Side-chain requirements of a minibinder against a Hymenobacter peptidyl-prolyl isomerase

The target is a peptidyl-prolyl cis-trans isomerase from Hymenobacter, a type of enzyme that speeds rotation about the peptide bond preceding proline.

Target sequence: MVFRFSSPVLASASRKAGSALLLLAPLFFAACNGSDIDIDELNAQALKRQKQVRQADSLAITKYIADSSFMASRQPSGLYIVRKVAGTGDQPRPNQVVSVVYRGTLLNNVQFDKSSIGPDGNPVPISFAIGTGRVIAGWEEGIGLMRKGEKAILLIPSELAYGPKGAGNVIPPDAPLRFDVELTNIQ

Starting sequence of the 68-residue minibinder: DEVKFEVEASKNELDNGYDEYTLKVKATKNGKTANYPFIFYKDKDDDDDEEYEFLFPFQGKLYVLTVQ

In silico complex, binder last:
């Protein structure tokens, strides 16, 4: 393993790295530069926009982590995990049914969803088969890395959540999300 | 006044195709220390190009440990 330490400067949206991406890229028009529409140029523009959203999500999440004084880990996918209460046993295997209690918020802490409350006043878990595409990709990965009884916060970049479409009237396009999750059971 | 970092890493091989890693990060500045334990799981078949990051607050700043 190779270890490297850094201390990122907490950046506002005005930091030069983000601003430098805007200097000349908006001036590239494939139709202006040639006799034909260049499919490779259209694909390059889409990839650039995807990288811009990834960078914006990463900055928003790391600012949120800093403002919250969280201790967190980042997966290669861009998923961030804040482990709160340790679990026991093994992680879920593909196709096992997991039961999860959750609360979902935007990074401004506006709640958009949570587990229902049962007659005993306790949250009612939802269940799904892990690895079957029934939930957003950030849940598939994040809950798959948890153990039974574990409580964690998943900070999910938009591409692992609802992406450019968002969800209904409550999750805007390109929104990173916070989920407080408890893995209550693995079947 | 420079921050000093120490990392201890251990590996536990699991029977499910993953390895479990424990990282113990120690940060020291001006004679004061803090310890940050991390656990992460790495697929045994993952290539060496994947990066994991571990974020921890120390004395009002956020620090990042990058592991590859």
């Amino acid at each position: 393993m190779v270890f490297r330490f850094s201390s990122p400067v907490l950046a506002s949206a005005s930091r030069k790295a983000g601003s430098a991406l805007l200097l000349l890229a908006p001036l590239f028009f494939a139709a202006c530069n040639g006799s034909d529409i260049d499919i490779d140029e259209l694909n390059a523009q889409a990839l650039k926009r995807q990288k811009q959203v990834r960078q914006a999500d990463s900055l928003a999440i790391t600012k949120y982590i800093a403002d919250s004084s969280f201790m967190a880990s980042r997966q290669p996918s861009g998923l961030y995990i804040v482990r709160k209460v340790a679990g026991t046993g093994d992680q879920p295997r593909p196709n096992q049914v997991v039961s999860v209690v959750y609360r979902g918020t935007l990074l401004n802490n506006v709640q958009f969803d949570k587990s229902s409350i049962g007659p005993d006043g306790n949250p009612v878990p939802i269940s799904f088969a892990i690895g079957t595409g029934r939930v957003i990709a950030g849940w598939e990965e994040g809950i798959g890395l948890m153990r039974k009884g574990e409580k964690a916060i998943l900070l999910i970049p938009s591409e692992l959540a609802y992406g450019p479409k968002g969800a209904g009237n409550v999750i805007p396009p390109d929104a990173p999300l916070r989920f407080d999750v408890e893995l209550t059971n693995i079947q | 006044d420079e921050v000093k970092f120490e990392v201890e890493a251990s590996k536990n091989e699991l029977d499910n195709g993953y390895d479990e890693y424990t990282l113990k990060v120690k940060a020291t500045k001006n004679g004061k220390t803090a310890n940050y334990p991390f656990i992460f799981y790495k697929d045994k078949d993952d290539d060496d190009d994947e990066e994991y990051e571990f974020l921890f607050p120390f004395q009002g700043k956020l620090y990042v440990l990058t592991v590859q």

The site centres on two target strands, Val2 to Ser6 and Ala72 to Gln75, with nearby loops and a helix bearing Thr62, Ile65 and Ala66. In the starting model, backbone hydrogen bonds pair the binder's fifth strand with the former strand and its fourth with the latter. All structures and binding effects described here are computed, and none is an experimental result. Each round mutates the current lead, meaning the best binder so far, and is judged against it.

Round 1. The mutations N12K and Q59G alter Asn12 in the binder's first strand and Gln59 in a loop, neither of which is in steady contact with the target. Predicted binding is greatly reduced, and the variant cannot be placed reliably on the target. The contacts do not explain this, and the two mutations' effects cannot be separated.

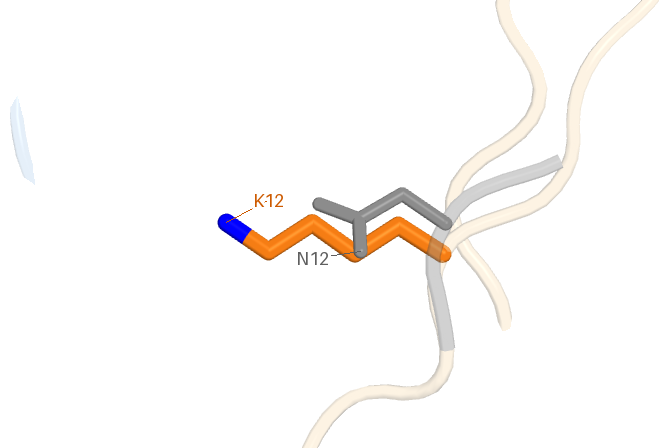
The N12K mutation, with the old side chain in gray and the new in orange; target residues, blue in other close-ups, are too distant to be drawn. Each close-up shows one of several predicted models, with close polar atoms joined by dashes; some don't hold up in repeat predictions, and the text doesn't count them.

Round 2. P57M replaces a proline in the binder's fourth strand that rests against target Ser69 and Phe70. Predicted affinity is much lower, and no dependable complex emerges. Proline restricts the backbone and offers a compact nonpolar surface, and a long, flexible methionine probably reproduces neither property. The starting design remains the current lead.

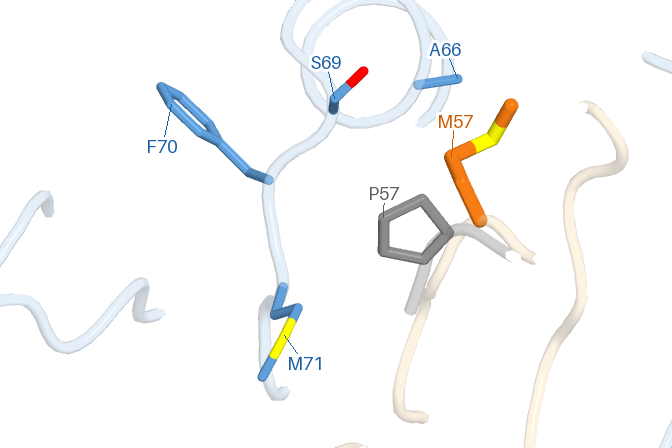
P57M beside target Ala66, Ser69, Phe70 and Met71.

Round 3. I39P and L55Y are made together. Binder Ile39, in the third strand, only grazes target Arg83, while Leu55, in the fourth, lies against target Thr62, Ile65, Ala72 and Tyr80 and shares a backbone hydrogen bond with Ala72. Predicted binding is greatly improved, and both mutations pass into the current lead. Pro39 now sits against target Arg83, and Tyr55 exchanges target Ile65 for Pro8 while keeping the other contacts. Elsewhere, binder Glu51 gains a salt bridge to target Arg4, and binder Phe40 leaves target Met1. The larger ring may help span the two parts of the site, and the proline may seat its strand better, but neither mutation is tested alone.

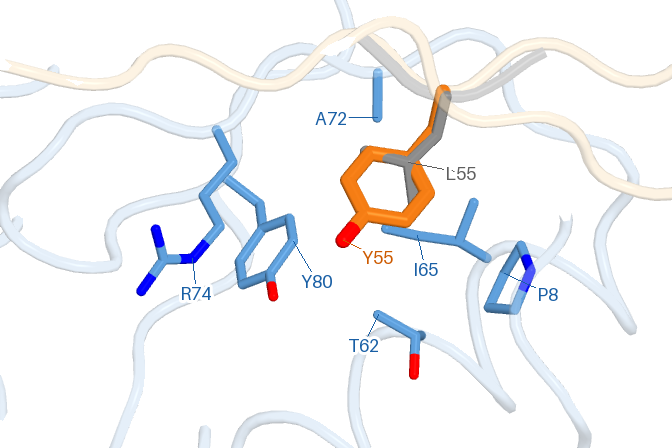
L55Y among target Pro8, Thr62, Ile65, Ala72, Arg74 and Tyr80.

Round 4. Y18F removes the hydroxyl from Tyr18, in the binder's second strand, which lightly touches target Gln91. Predicted binding is essentially unchanged, and the mutation is not kept. The phenylalanine brushes target Leu145 instead, and binder Pro37 loses contact with target Met71. The hydroxyl appears to contribute little at this edge of the interface.

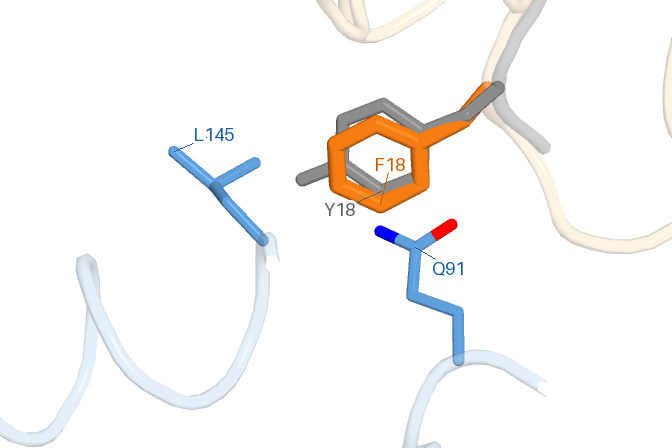
Y18F near target Gln91 and Leu145.

Round 5. F54V puts valine in place of binder Phe54, a fourth-strand residue lying against target Ser73. The variant has much lower predicted affinity. Val54 scarcely reaches target Ala72 and Ser73. Among several other shifts, binder Tyr41 trades its hydrogen bond to target Arg147 for a backbone bond to Gln75, and binder Val25 parts from target Phe5. A short, branched side chain probably cannot fill the space occupied by a flat ring.

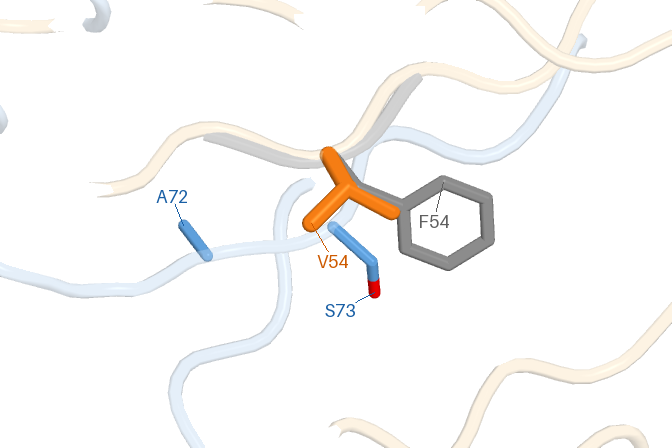
F54V beside target Ala72 and Ser73.

Round 6. P37E and F54N introduce polar side chains at binder Pro37, which meets target Met71 from the third strand, and at Phe54, next to target Ser73. Predicted binding is sharply reduced. Asn54 forms a hydrogen bond to Ser73, while Glu37 retains only marginal contact with Met71. The new bond seems not to repay the lost packing, although either mutation could be responsible.

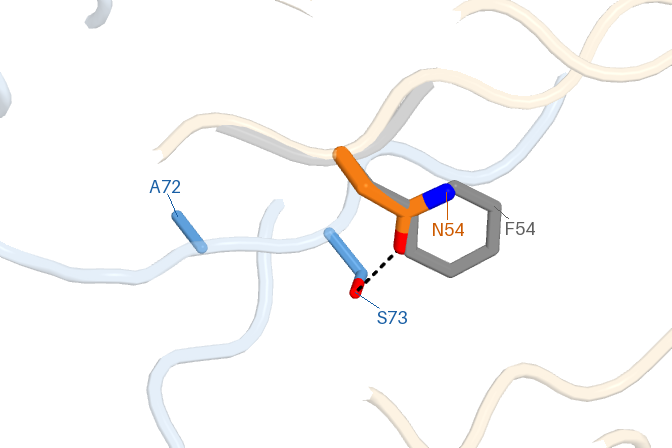
F54N with target Ala72 and Ser73.

Round 7. P57I substitutes isoleucine for binder Pro57, which in the current lead contacts target Ser69, Phe70 and Met71. Predicted affinity is far lower, with no reliable bound arrangement. Isoleucine is nonpolar and generally suits strands, so this result, together with that for methionine, suggests that the position depends on proline's shape or backbone constraint.

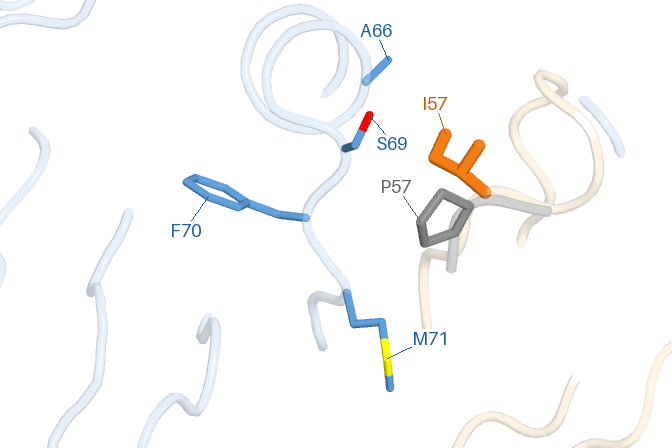
P57I beside target Ala66, Ser69, Phe70 and Met71.

Round 8. Y21H and F38E change two aromatic binder residues, Tyr21 in the second strand and Phe38 in the third, which lie against target Met1 and Met71 respectively. A large reduction in predicted binding follows. Both new side chains still reach their methionines, but packing shifts around target Pro8, and binder Val25 and Pro37 lose their contacts with target Phe5 and Met71. Placing a carboxylate against nonpolar Met71 is a plausible cost, though the histidine may also contribute.

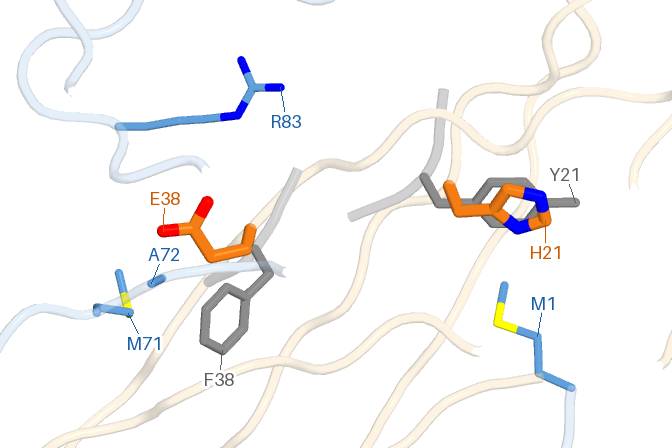
F38E and Y21H with target Met1, Met71, Ala72 and Arg83.

Round 9. K26T replaces Lys26, a residue of the binder's second strand with no persistent target contact. Predicted affinity stays about the same, and the current lead keeps its lysine. Threonine makes no steady contact either, so the position probably tolerates the exchange because it lies outside the interface.

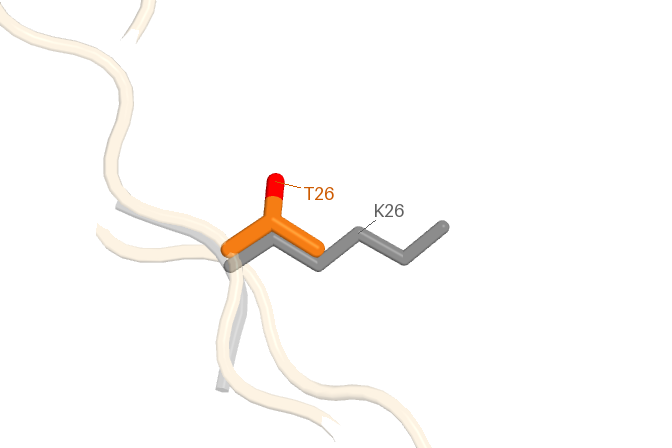
K26T, with no target residue near enough to be drawn.

Round 10. E51M is combined with P57I. Binder Glu51, in a loop, forms a salt bridge with target Arg4, and Pro57 lies along target Ser69 to Met71. Predicted binding is strongly reduced, and the model settles on no trustworthy placement. Methionine cannot form the salt bridge, but P57I alone has a similar effect, so the round says little about the value of Glu51.

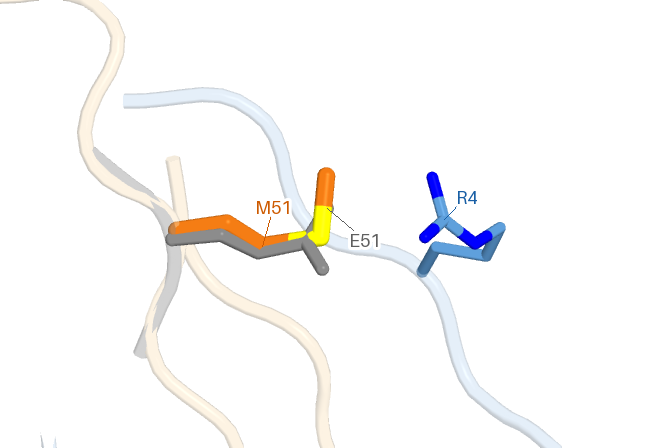
E51M and target Arg4, with the variant overlaid on the pose of the current lead.

Round 11. Y36F accompanies F54N; binder Tyr36, in the third strand, contacts target Met71, and Phe54 contacts target Ser73. Predicted affinity is lower. Phe36 preserves the methionine contact and Asn54 again donates or accepts a hydrogen bond at Ser73, while binder Pro37 loses touch with Met71. Loss of the ring at position 54 is the likelier cause, though Y36F is not examined separately.

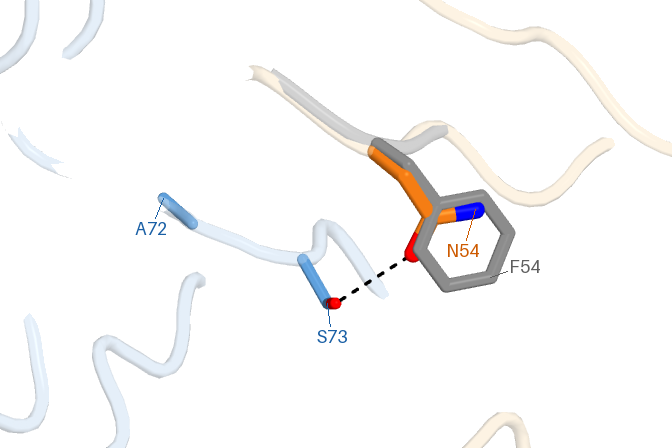
F54N in the Y36F variant, beside target Ala72 and Ser73.

Round 12. K26T and F54N are paired, changing binder Lys26, which has no steady partner, and Phe54, which rests on target Ser73. Predicted binding is greatly reduced, and no confident complex is obtained. Since K26T alone is roughly neutral, the result points to the asparagine, although the two mutations may interact.

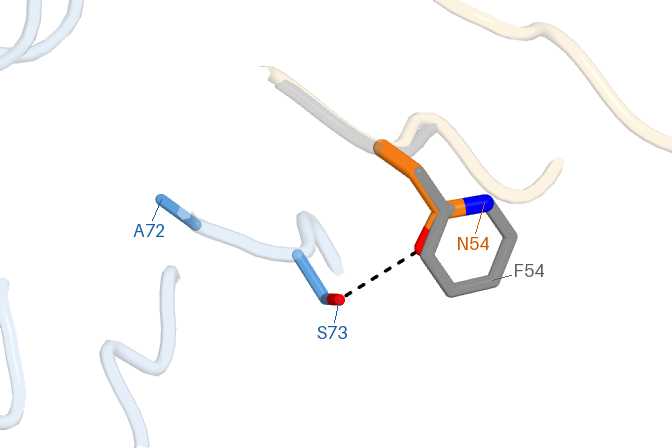
F54N in the K26T variant, beside target Ala72 and Ser73.

Round 13. F54H exchanges the phenyl ring of binder Phe54, in contact with target Ser73, for an imidazole. Predicted binding is improved, and His54 joins Pro39 and Tyr55 in the current lead. The histidine forms a hydrogen bond to Ser73, and binder Pro37 gives up its contact with target Met71, which therefore seems dispensable. Asparagine can also bond to this serine, so a hydrogen bond alone appears insufficient. Histidine probably succeeds by providing one while retaining a flat ring, which valine and asparagine both lack.

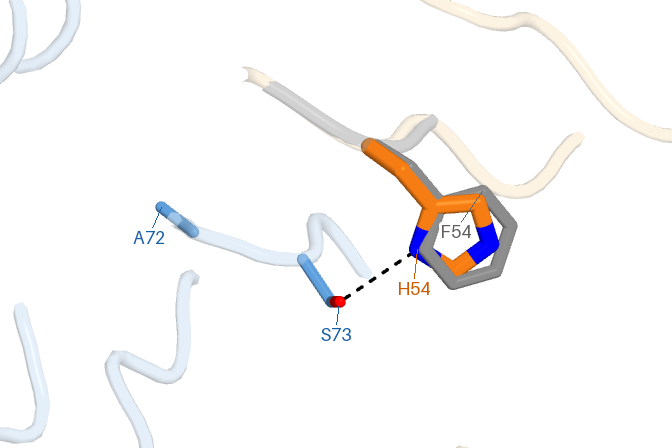
F54H beside target Ala72 and Ser73.

Round 14. F38N places a small amide at binder Phe38, whose ring lies against target Met71. The result is a much lower predicted affinity. Asn38 still touches Met71 and adds a hydrogen bond to target Ser73, and binder Pro57 gains contact with target Phe70 and Met71. However, binder Val25 separates from target Phe5, and binder Leu62 from target Ser7 and Pro8. In keeping with round 8, the position seems to need nonpolar bulk, for which an extra hydrogen bond is no substitute.

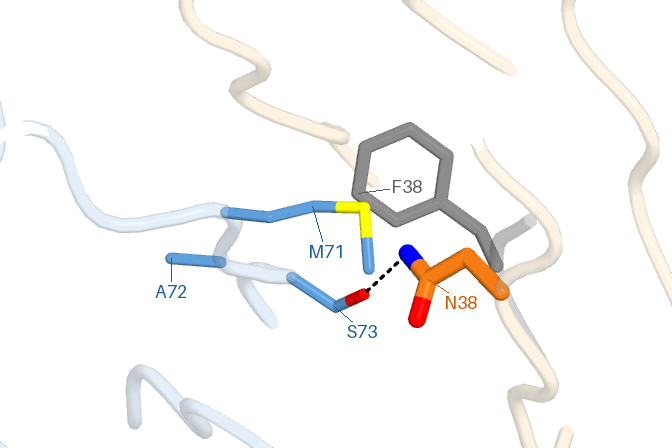
F38N with target Met71, Ala72 and Ser73.

Round 15. K61E reverses the charge of Lys61, in the binder's fifth strand, which only skims target Ser7. Predicted binding is effectively unchanged, so the mutation is not carried forward. Glu61 has no steady partner. Binder Asp49 and Glu53 gain salt bridges to target Lys16 and Arg15 respectively, and binder Tyr55 gains a hydrogen bond to Arg15, while binder Leu62 loses its backbone bond to target Ser7. These changes may offset one another, or the new polar contacts may be worth little in competition with water.

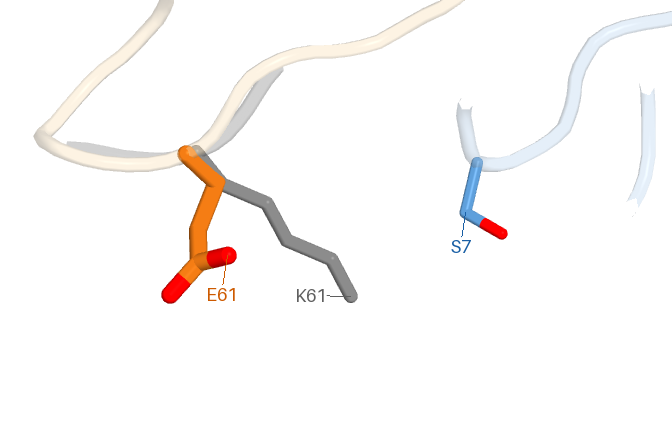
K61E near target Ser7.

Round 16. L65Q and Q68N both fall in the binder's fifth strand, where Leu65 lies against target Phe3 and Phe5, and Gln68 pairs through its backbone with target Val2. Predicted affinity is far lower, and the variant has no reliable position on the target. A polar glutamine facing two phenyl rings is the likelier cause, since asparagine could in principle keep a backbone bond, but the mutations are not separated.

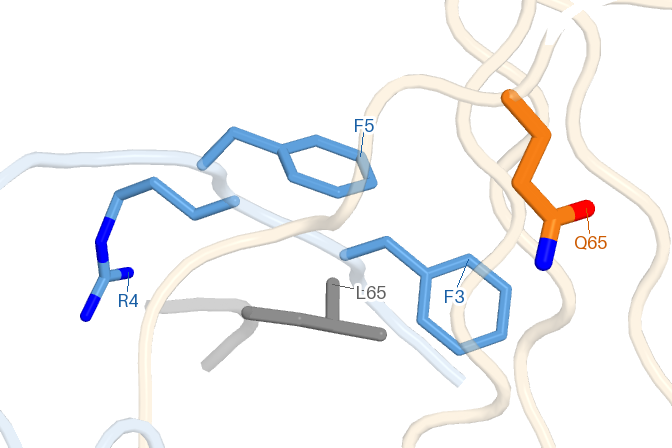
L65Q and target Phe3, Arg4 and Phe5, with the variant overlaid on the pose of the current lead.

The best design overall is that of round 13, which carries I39P, F54H and L55Y. Its predicted binding is greatly improved over the start, and its interface is modelled with confidence.

Final sequence: DEVKFEVEASKNELDNGYDEYTLKVKATKNGKTANYPFPFYKDKDDDDDEEYEHYFPFQGKLYVLTVQ

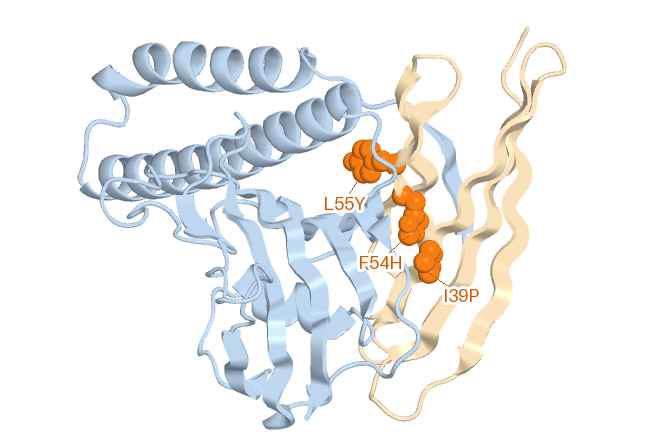
The whole final complex, with the target in pale blue, the binder in pale orange and the side chains that differ from the start as orange spheres.

The predictions favor a binder that pairs with both target strands and covers the nonpolar side chains beside them. Binder Val64, Thr66 and Gln68 make backbone bonds to target Ser6, Arg4 and Val2, and binder Glu53 and Tyr55 do the same with target Arg74 and Ala72. Target Met1, Phe3 and Phe5 are covered by a largely hydrophobic binder surface comprising Phe5, Val7, Tyr21, Leu23, Val25, Leu65 and Val67. Binder Asp15, Glu20 and Glu51 form salt bridges with target Arg93, Arg147 and Arg4, although no round isolates their worth.

Among the binder positions tested, the predictions favor a hydrogen-bonding ring at 54, facing target Ser73; tyrosine at 55 together with proline at 39; proline at 57; a large nonpolar ring at 38, against target Met71; and probably a hydrophobic residue at 65. Positions 18, 26 and 61 each tolerate the single mutation tried, without predicted gain. The models disfavor replacing Pro57, removing the ring at 54, and putting polar side chains at 38 or, less certainly, 65. At this site, a new hydrogen bond appears to raise predicted affinity only when the side chain that makes it also preserves the existing fit.